# A nanobody against an AA1-like domain, edit by edit

The target is an AA1-like domain-containing protein from the sordariomyceta fungi. The binding site spans several of its strands and the adjoining loops, and the binder is a 124-residue nanobody.

Target sequence: MKFSAVVALAASASAATLQKKQALDYPIGNFVASCIPHSTYCSYNFTVTSDPSLPASHCGAFIQGPDVLPNVTAGSCPDNVAYTWSATRTEEGGLDFAIWYAFNSRSNITYCHSVAADEILTENHGAVSDERYIGPANFTASVLNCNVA

Starting nanobody: DVQLVESGGGLVQPGGSLRLSCAASGFTSSILVMGWFRQAPGKEREFIGAIMFVFDKAYYAVSEKGRFTISRDNSKNTLYLQMNSLRPEDTAVYYCAALAFIPGLERGKVSDYWGQGTLVTVSS

All structures and outcomes here are computed predictions, untested by experiment. Numbering is sequential along each chain and follows no antibody scheme.

At the start, the binder's CDR2 loop lies against target H58, G60, A61, F62 and P78. CDR1 meets target V32, N45 and F62, CDR3 meets N30 and V32, and the framework touches the stretch from I36 to Y41. Each new design is made from the best so far, called the working design, and compared with it.

## CDR2 and the strand around target F62

Would the binder hold the target more firmly with M52L? No, the predicted hold is weaker. Binder M52 lies across target G60, A61 and F62, whereas the leucine design cannot be placed reliably on the target. A shorter, branched side chain may fit this strand less well, at least in the starting design.

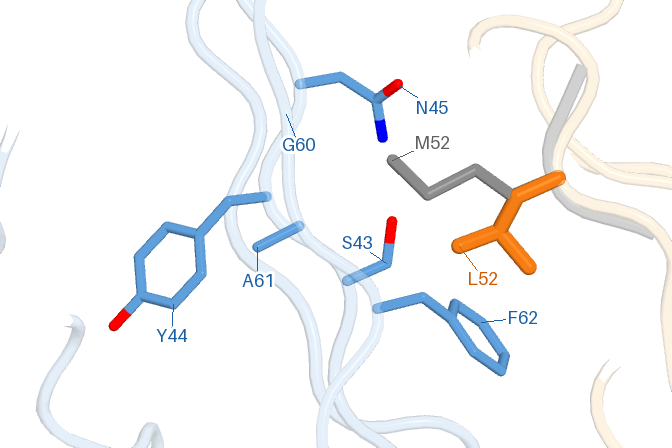
M52L laid onto the earlier design's pose near target G60, A61 and F62, with the old side chain gray, the new one orange and target residues blue. Here and below, any dashes link polar atoms that lie close in one sampled model; the text goes by what most predictions agree on, which may be fewer bonds.

Does M52D cost anything in binding? Yes, predicted binding drops. A short, charged aspartate replaces the methionine that covers target G60 to F62, and no dependable bound arrangement emerges. The starting design seems to rely on that nonpolar contact.

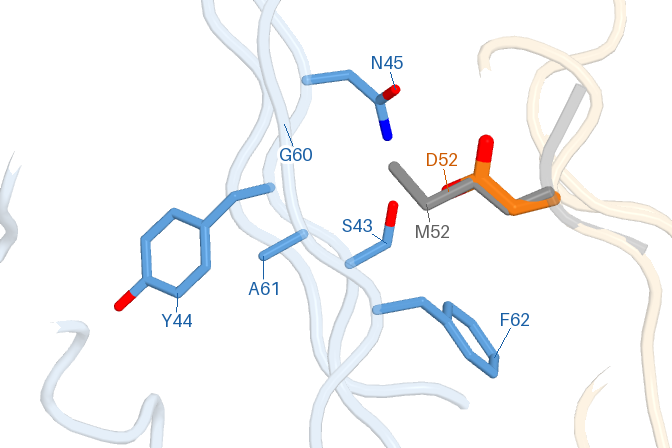
M52D near target N45, G60, A61 and F62.

Does F55M make a stronger binder, a weaker binder or no change? A weaker binder, as modelled. Binder F55 rests on target G60 and P78, and with methionine the binder's placement becomes uncertain. Glycine and proline offer good surfaces for a flat ring, which a flexible chain may cover less well.

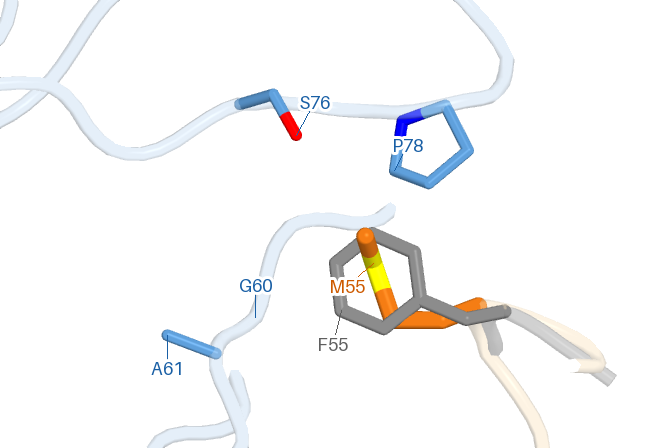
F55M near target G60, A61 and P78.

Is the Y59Q design better, worse or tied? It is predicted to be worse. Binder Y59 leans against target F62, while the glutamine design has no trustworthy bound structure. Glutamine can still form hydrogen bonds, so the missing aromatic ring is the likelier problem.

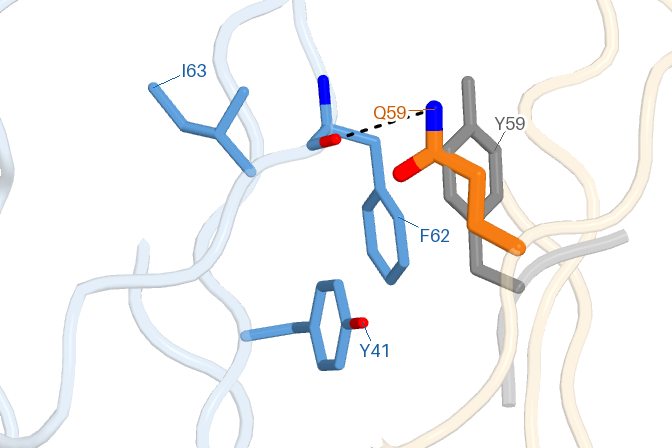
Y59Q beside target Y41 and F62.

With V54L, would the grip be firmer? Yes, the predicted grip is far firmer. Binder V54 touches target H58 and P78, and leucine keeps both while also reaching C59 and G60. Its extra carbon probably fills space along the strand that valine leaves open. V54L joins the working design.

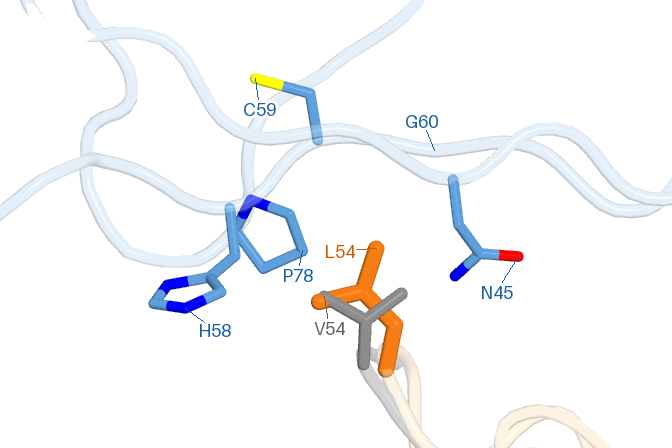
V54L beside target H58, C59, G60 and P78.

## CDR3 and the other binding loops

Is there a binding cost to K109S? No, predicted binding holds about level. Neither lysine nor serine keeps a consistent contact with the target here. A contact between binder D112 and target P37 disappears without evident penalty. The working design keeps K109.

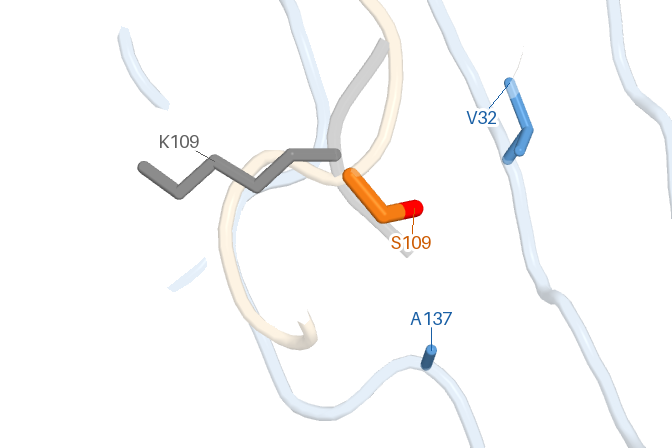
K109S with target V32 and A137.

Taken together, do V33L, L54Y and F55D strengthen binding, weaken it or leave it unchanged? They weaken predicted binding greatly. In the working design, binder V33 touches target F62, L54 covers H58 to G60 and P78, and F55 covers G60, A61 and P78. The edited binder has no reliable position on the target. Crowding by the larger side chains or a charge in place of the ring could be responsible, but their effects cannot be separated.

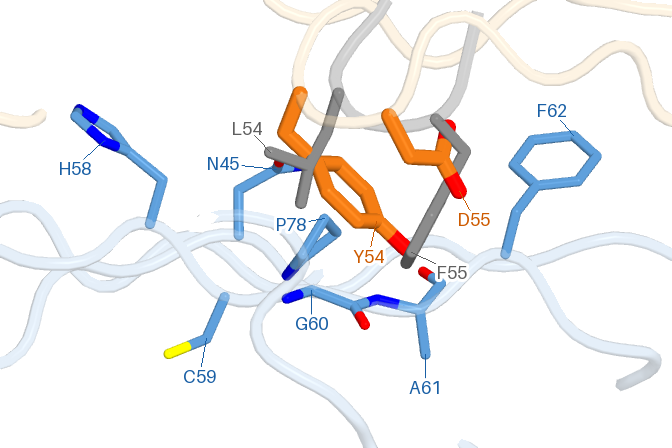
L54Y and F55D near target H58, G60, A61 and P78.

Does L105S come out better, worse or tied? The prediction is a tie. Binder position 105 makes no lasting target contact with either side chain, which probably explains why a change from greasy to polar matters so little. L105 stays.

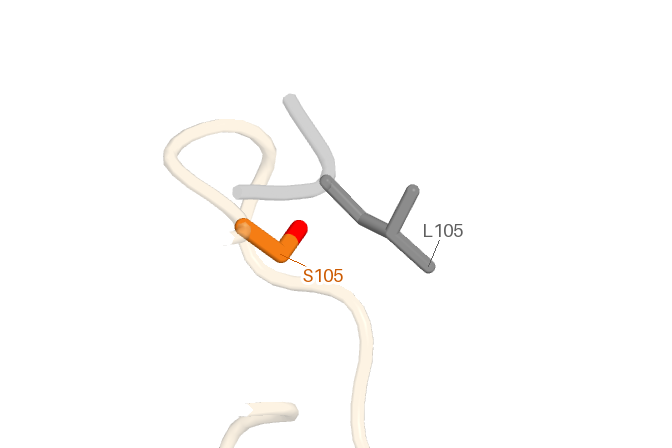
L105S, with no target residue close enough to be drawn.

Would F101A, K109S and D112I together give a firmer hold? Yes, the computed hold is firmer, and all three enter the working design. Alanine gives up the contacts of binder F101 with target N30 and V32. S109 just grazes target V32 and R132, where lysine has no stable contact, and I112 sits against target P37, as aspartate does.

Isoleucine may suit the nonpolar proline ring better, and removing the phenylalanine may let CDR3 settle differently. No single edit can take the credit, although K109S alone makes little difference.

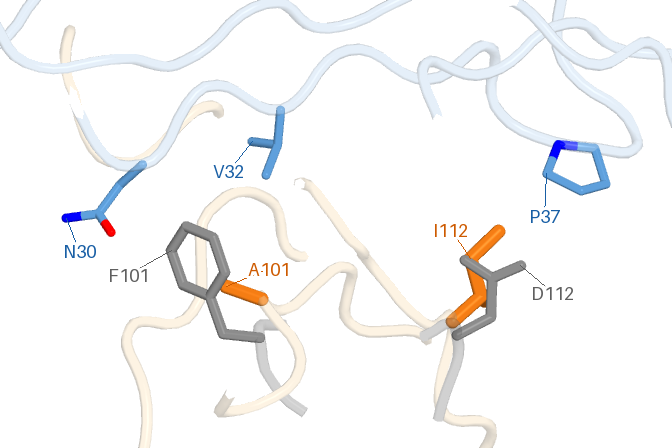
D112I and F101A with target N30, V32 and P37.

## CDR2 beside target Y41 and F62

Does M52D cost anything in this working design? No, predicted binding is about the same. Methionine touches target G60, A61 and F62, while aspartate keeps only F62, and binder V110 gains a contact with target R132. The same edit harms the starting design, so the edits adopted since may make the interface less dependent on position 52. M52 is retained.

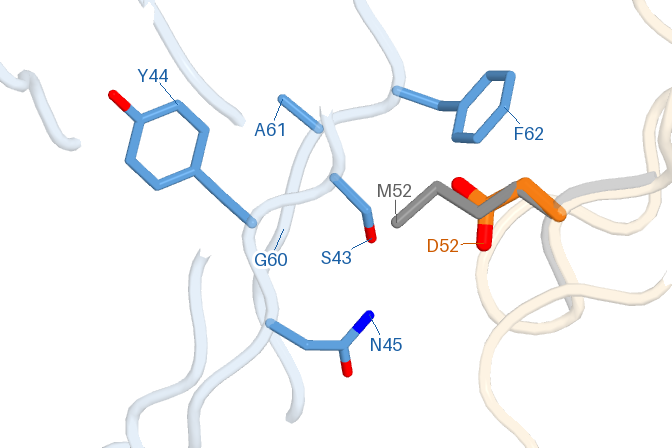
M52D with target S43, N45, G60, A61 and F62.

Do L32D, F55L and Y59R yield a stronger binder, a weaker one or no change? A much weaker one is predicted. Before the edits, binder L32 meets target N45, F55 meets G60, A61 and P78, and Y59 meets Y41 and F62. Afterwards the complex is too uncertain for contacts to be read. Losing two rings and adding two charges plausibly disrupts the packing, though the blame cannot be assigned to one edit.

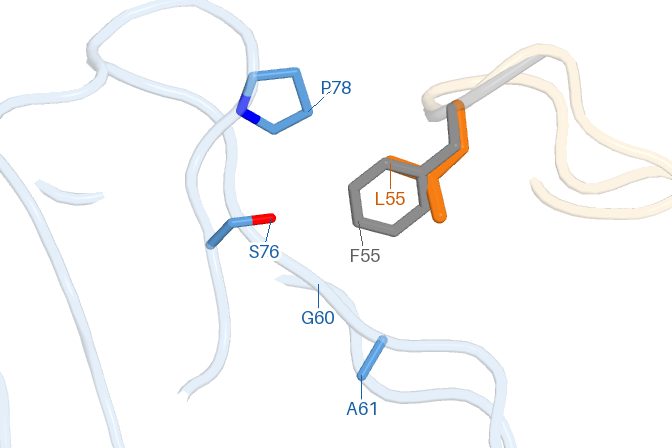
F55L laid onto the earlier design's pose near target G60, A61 and P78.

Is Y59L alone better, worse or a tie? Far worse, by prediction. Leucine still touches target Y41 and F62, just as tyrosine does. Elsewhere, binder L99 loses contact with target I36, and binder S109 gains a hydrogen bond to target R132. These contacts do not readily explain so large a drop. Since glutamine also fares badly here, the two target rings may prefer an aromatic partner.

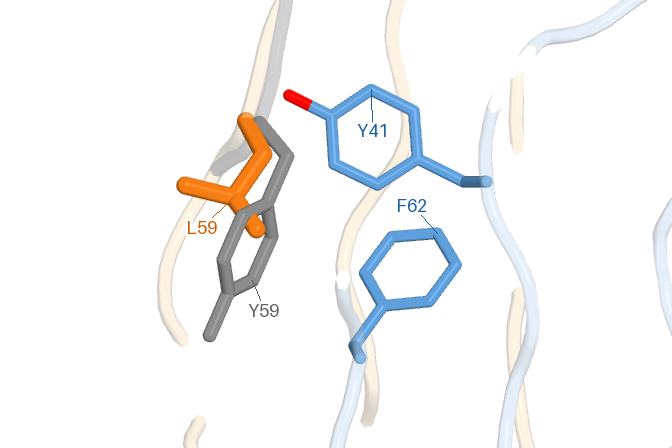
Y59L beside target Y41 and F62.

## CDR3 and the loop around target G135

Would the binder hold on more firmly with R107Q? No, it is expected to hold about as firmly as before. Both arginine and glutamine form a hydrogen bond to the backbone of target I134, and glutamine also rests against that residue. The positive charge therefore seems dispensable. The working design keeps R107.

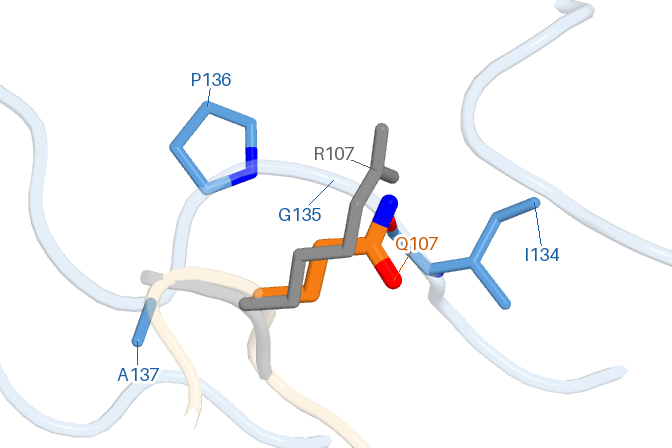
R107Q beside target I134, G135, P136 and A137.

Does G108Q carry a cost in binding? No, predicted binding improves. Binder G108 forms a backbone-to-backbone hydrogen bond with target G135. Glutamine preserves it, adds a hydrogen bond to the backbone of target F31, and nestles against F31, V32, Y133 and A137. The side chain appears to fill a vacant recess while finding a partner for its polar tip. G108Q is carried forward.

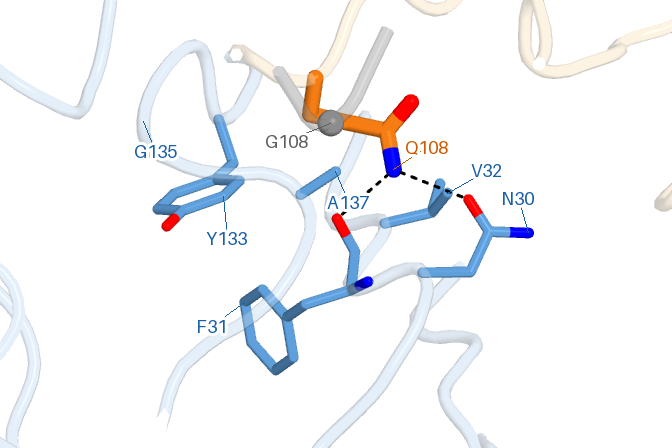
G108Q among target F31, V32, Y133, G135 and A137.

Does Q108Y leave the binder stronger, weaker or unchanged? Far weaker, as computed. Tyrosine loses the hydrogen bonds to target F31 and G135 and only brushes Y133, I134, G135 and A137. The backbone hydrogen bond between binder E106 and target A137 goes too. The rigid ring is probably too bulky for a space that accepts glycine or glutamine, and may push the loops apart. Q108 stays.

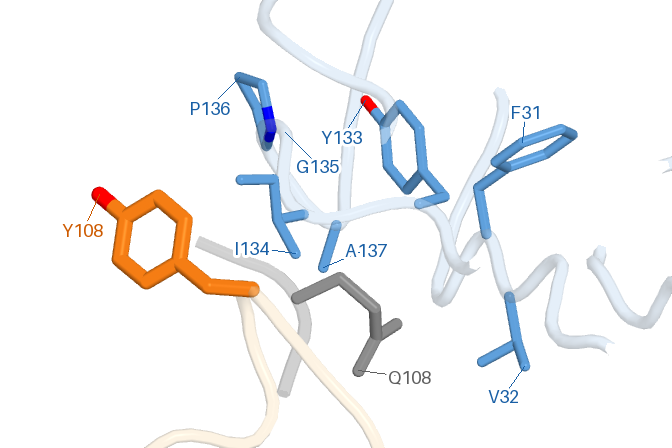
Q108Y near target F31, Y133, I134, G135 and A137.

## The whole interface

The best design overall carries V54L, F101A, G108Q, K109S and D112I. Its interface is modelled with confidence, and it is predicted to bind far better than the start.

Final nanobody: DVQLVESGGGLVQPGGSLRLSCAASGFTSSILVMGWFRQAPGKEREFIGAIMFLFDKAYYAVSEKGRFTISRDNSKNTLYLQMNSLRPEDTAVYYCAALAAIPGLERQSVSIYWGQGTLVTVSS

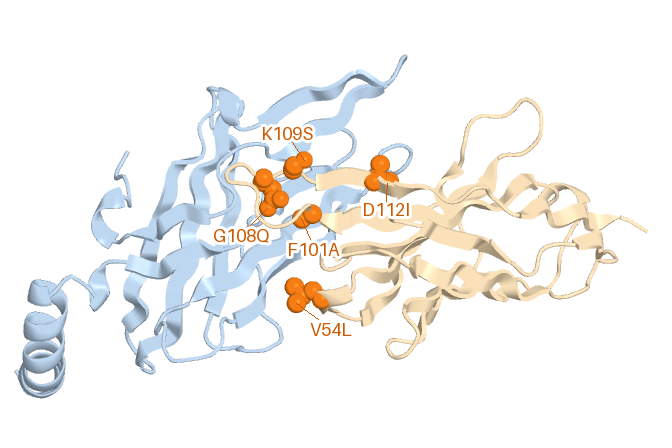
The final complex, with the target pale blue, the binder pale orange and the side chains that differ from the start as orange spheres.

The predictions favor a binder whose CDR2 lays nonpolar and aromatic side chains along the target strand from H58 to F62. They prefer leucine to valine at binder position 54, phenylalanine at 55 against target G60 and P78, and tyrosine at 59 against target Y41 and F62. Methionine is the safest choice at binder position 52, although an improved design tolerates aspartate. Binder F37, R45, F47, Y60 and W114 add framework contacts at target H38, S39 and Y41, but no edit tests them.

In CDR3, the predictions favor glutamine at 108, where it links the backbones of target F31 and G135. Binder I112, against target P37, is favored as part of a set with A101 and S109. Positions 105, 107 and 109 each tolerate the single edit tried. The changes to avoid, on these predictions, are removing the ring at binder position 55 or 59, replacing several packing residues at once with a set that adds charge, and putting a bulky ring at 108.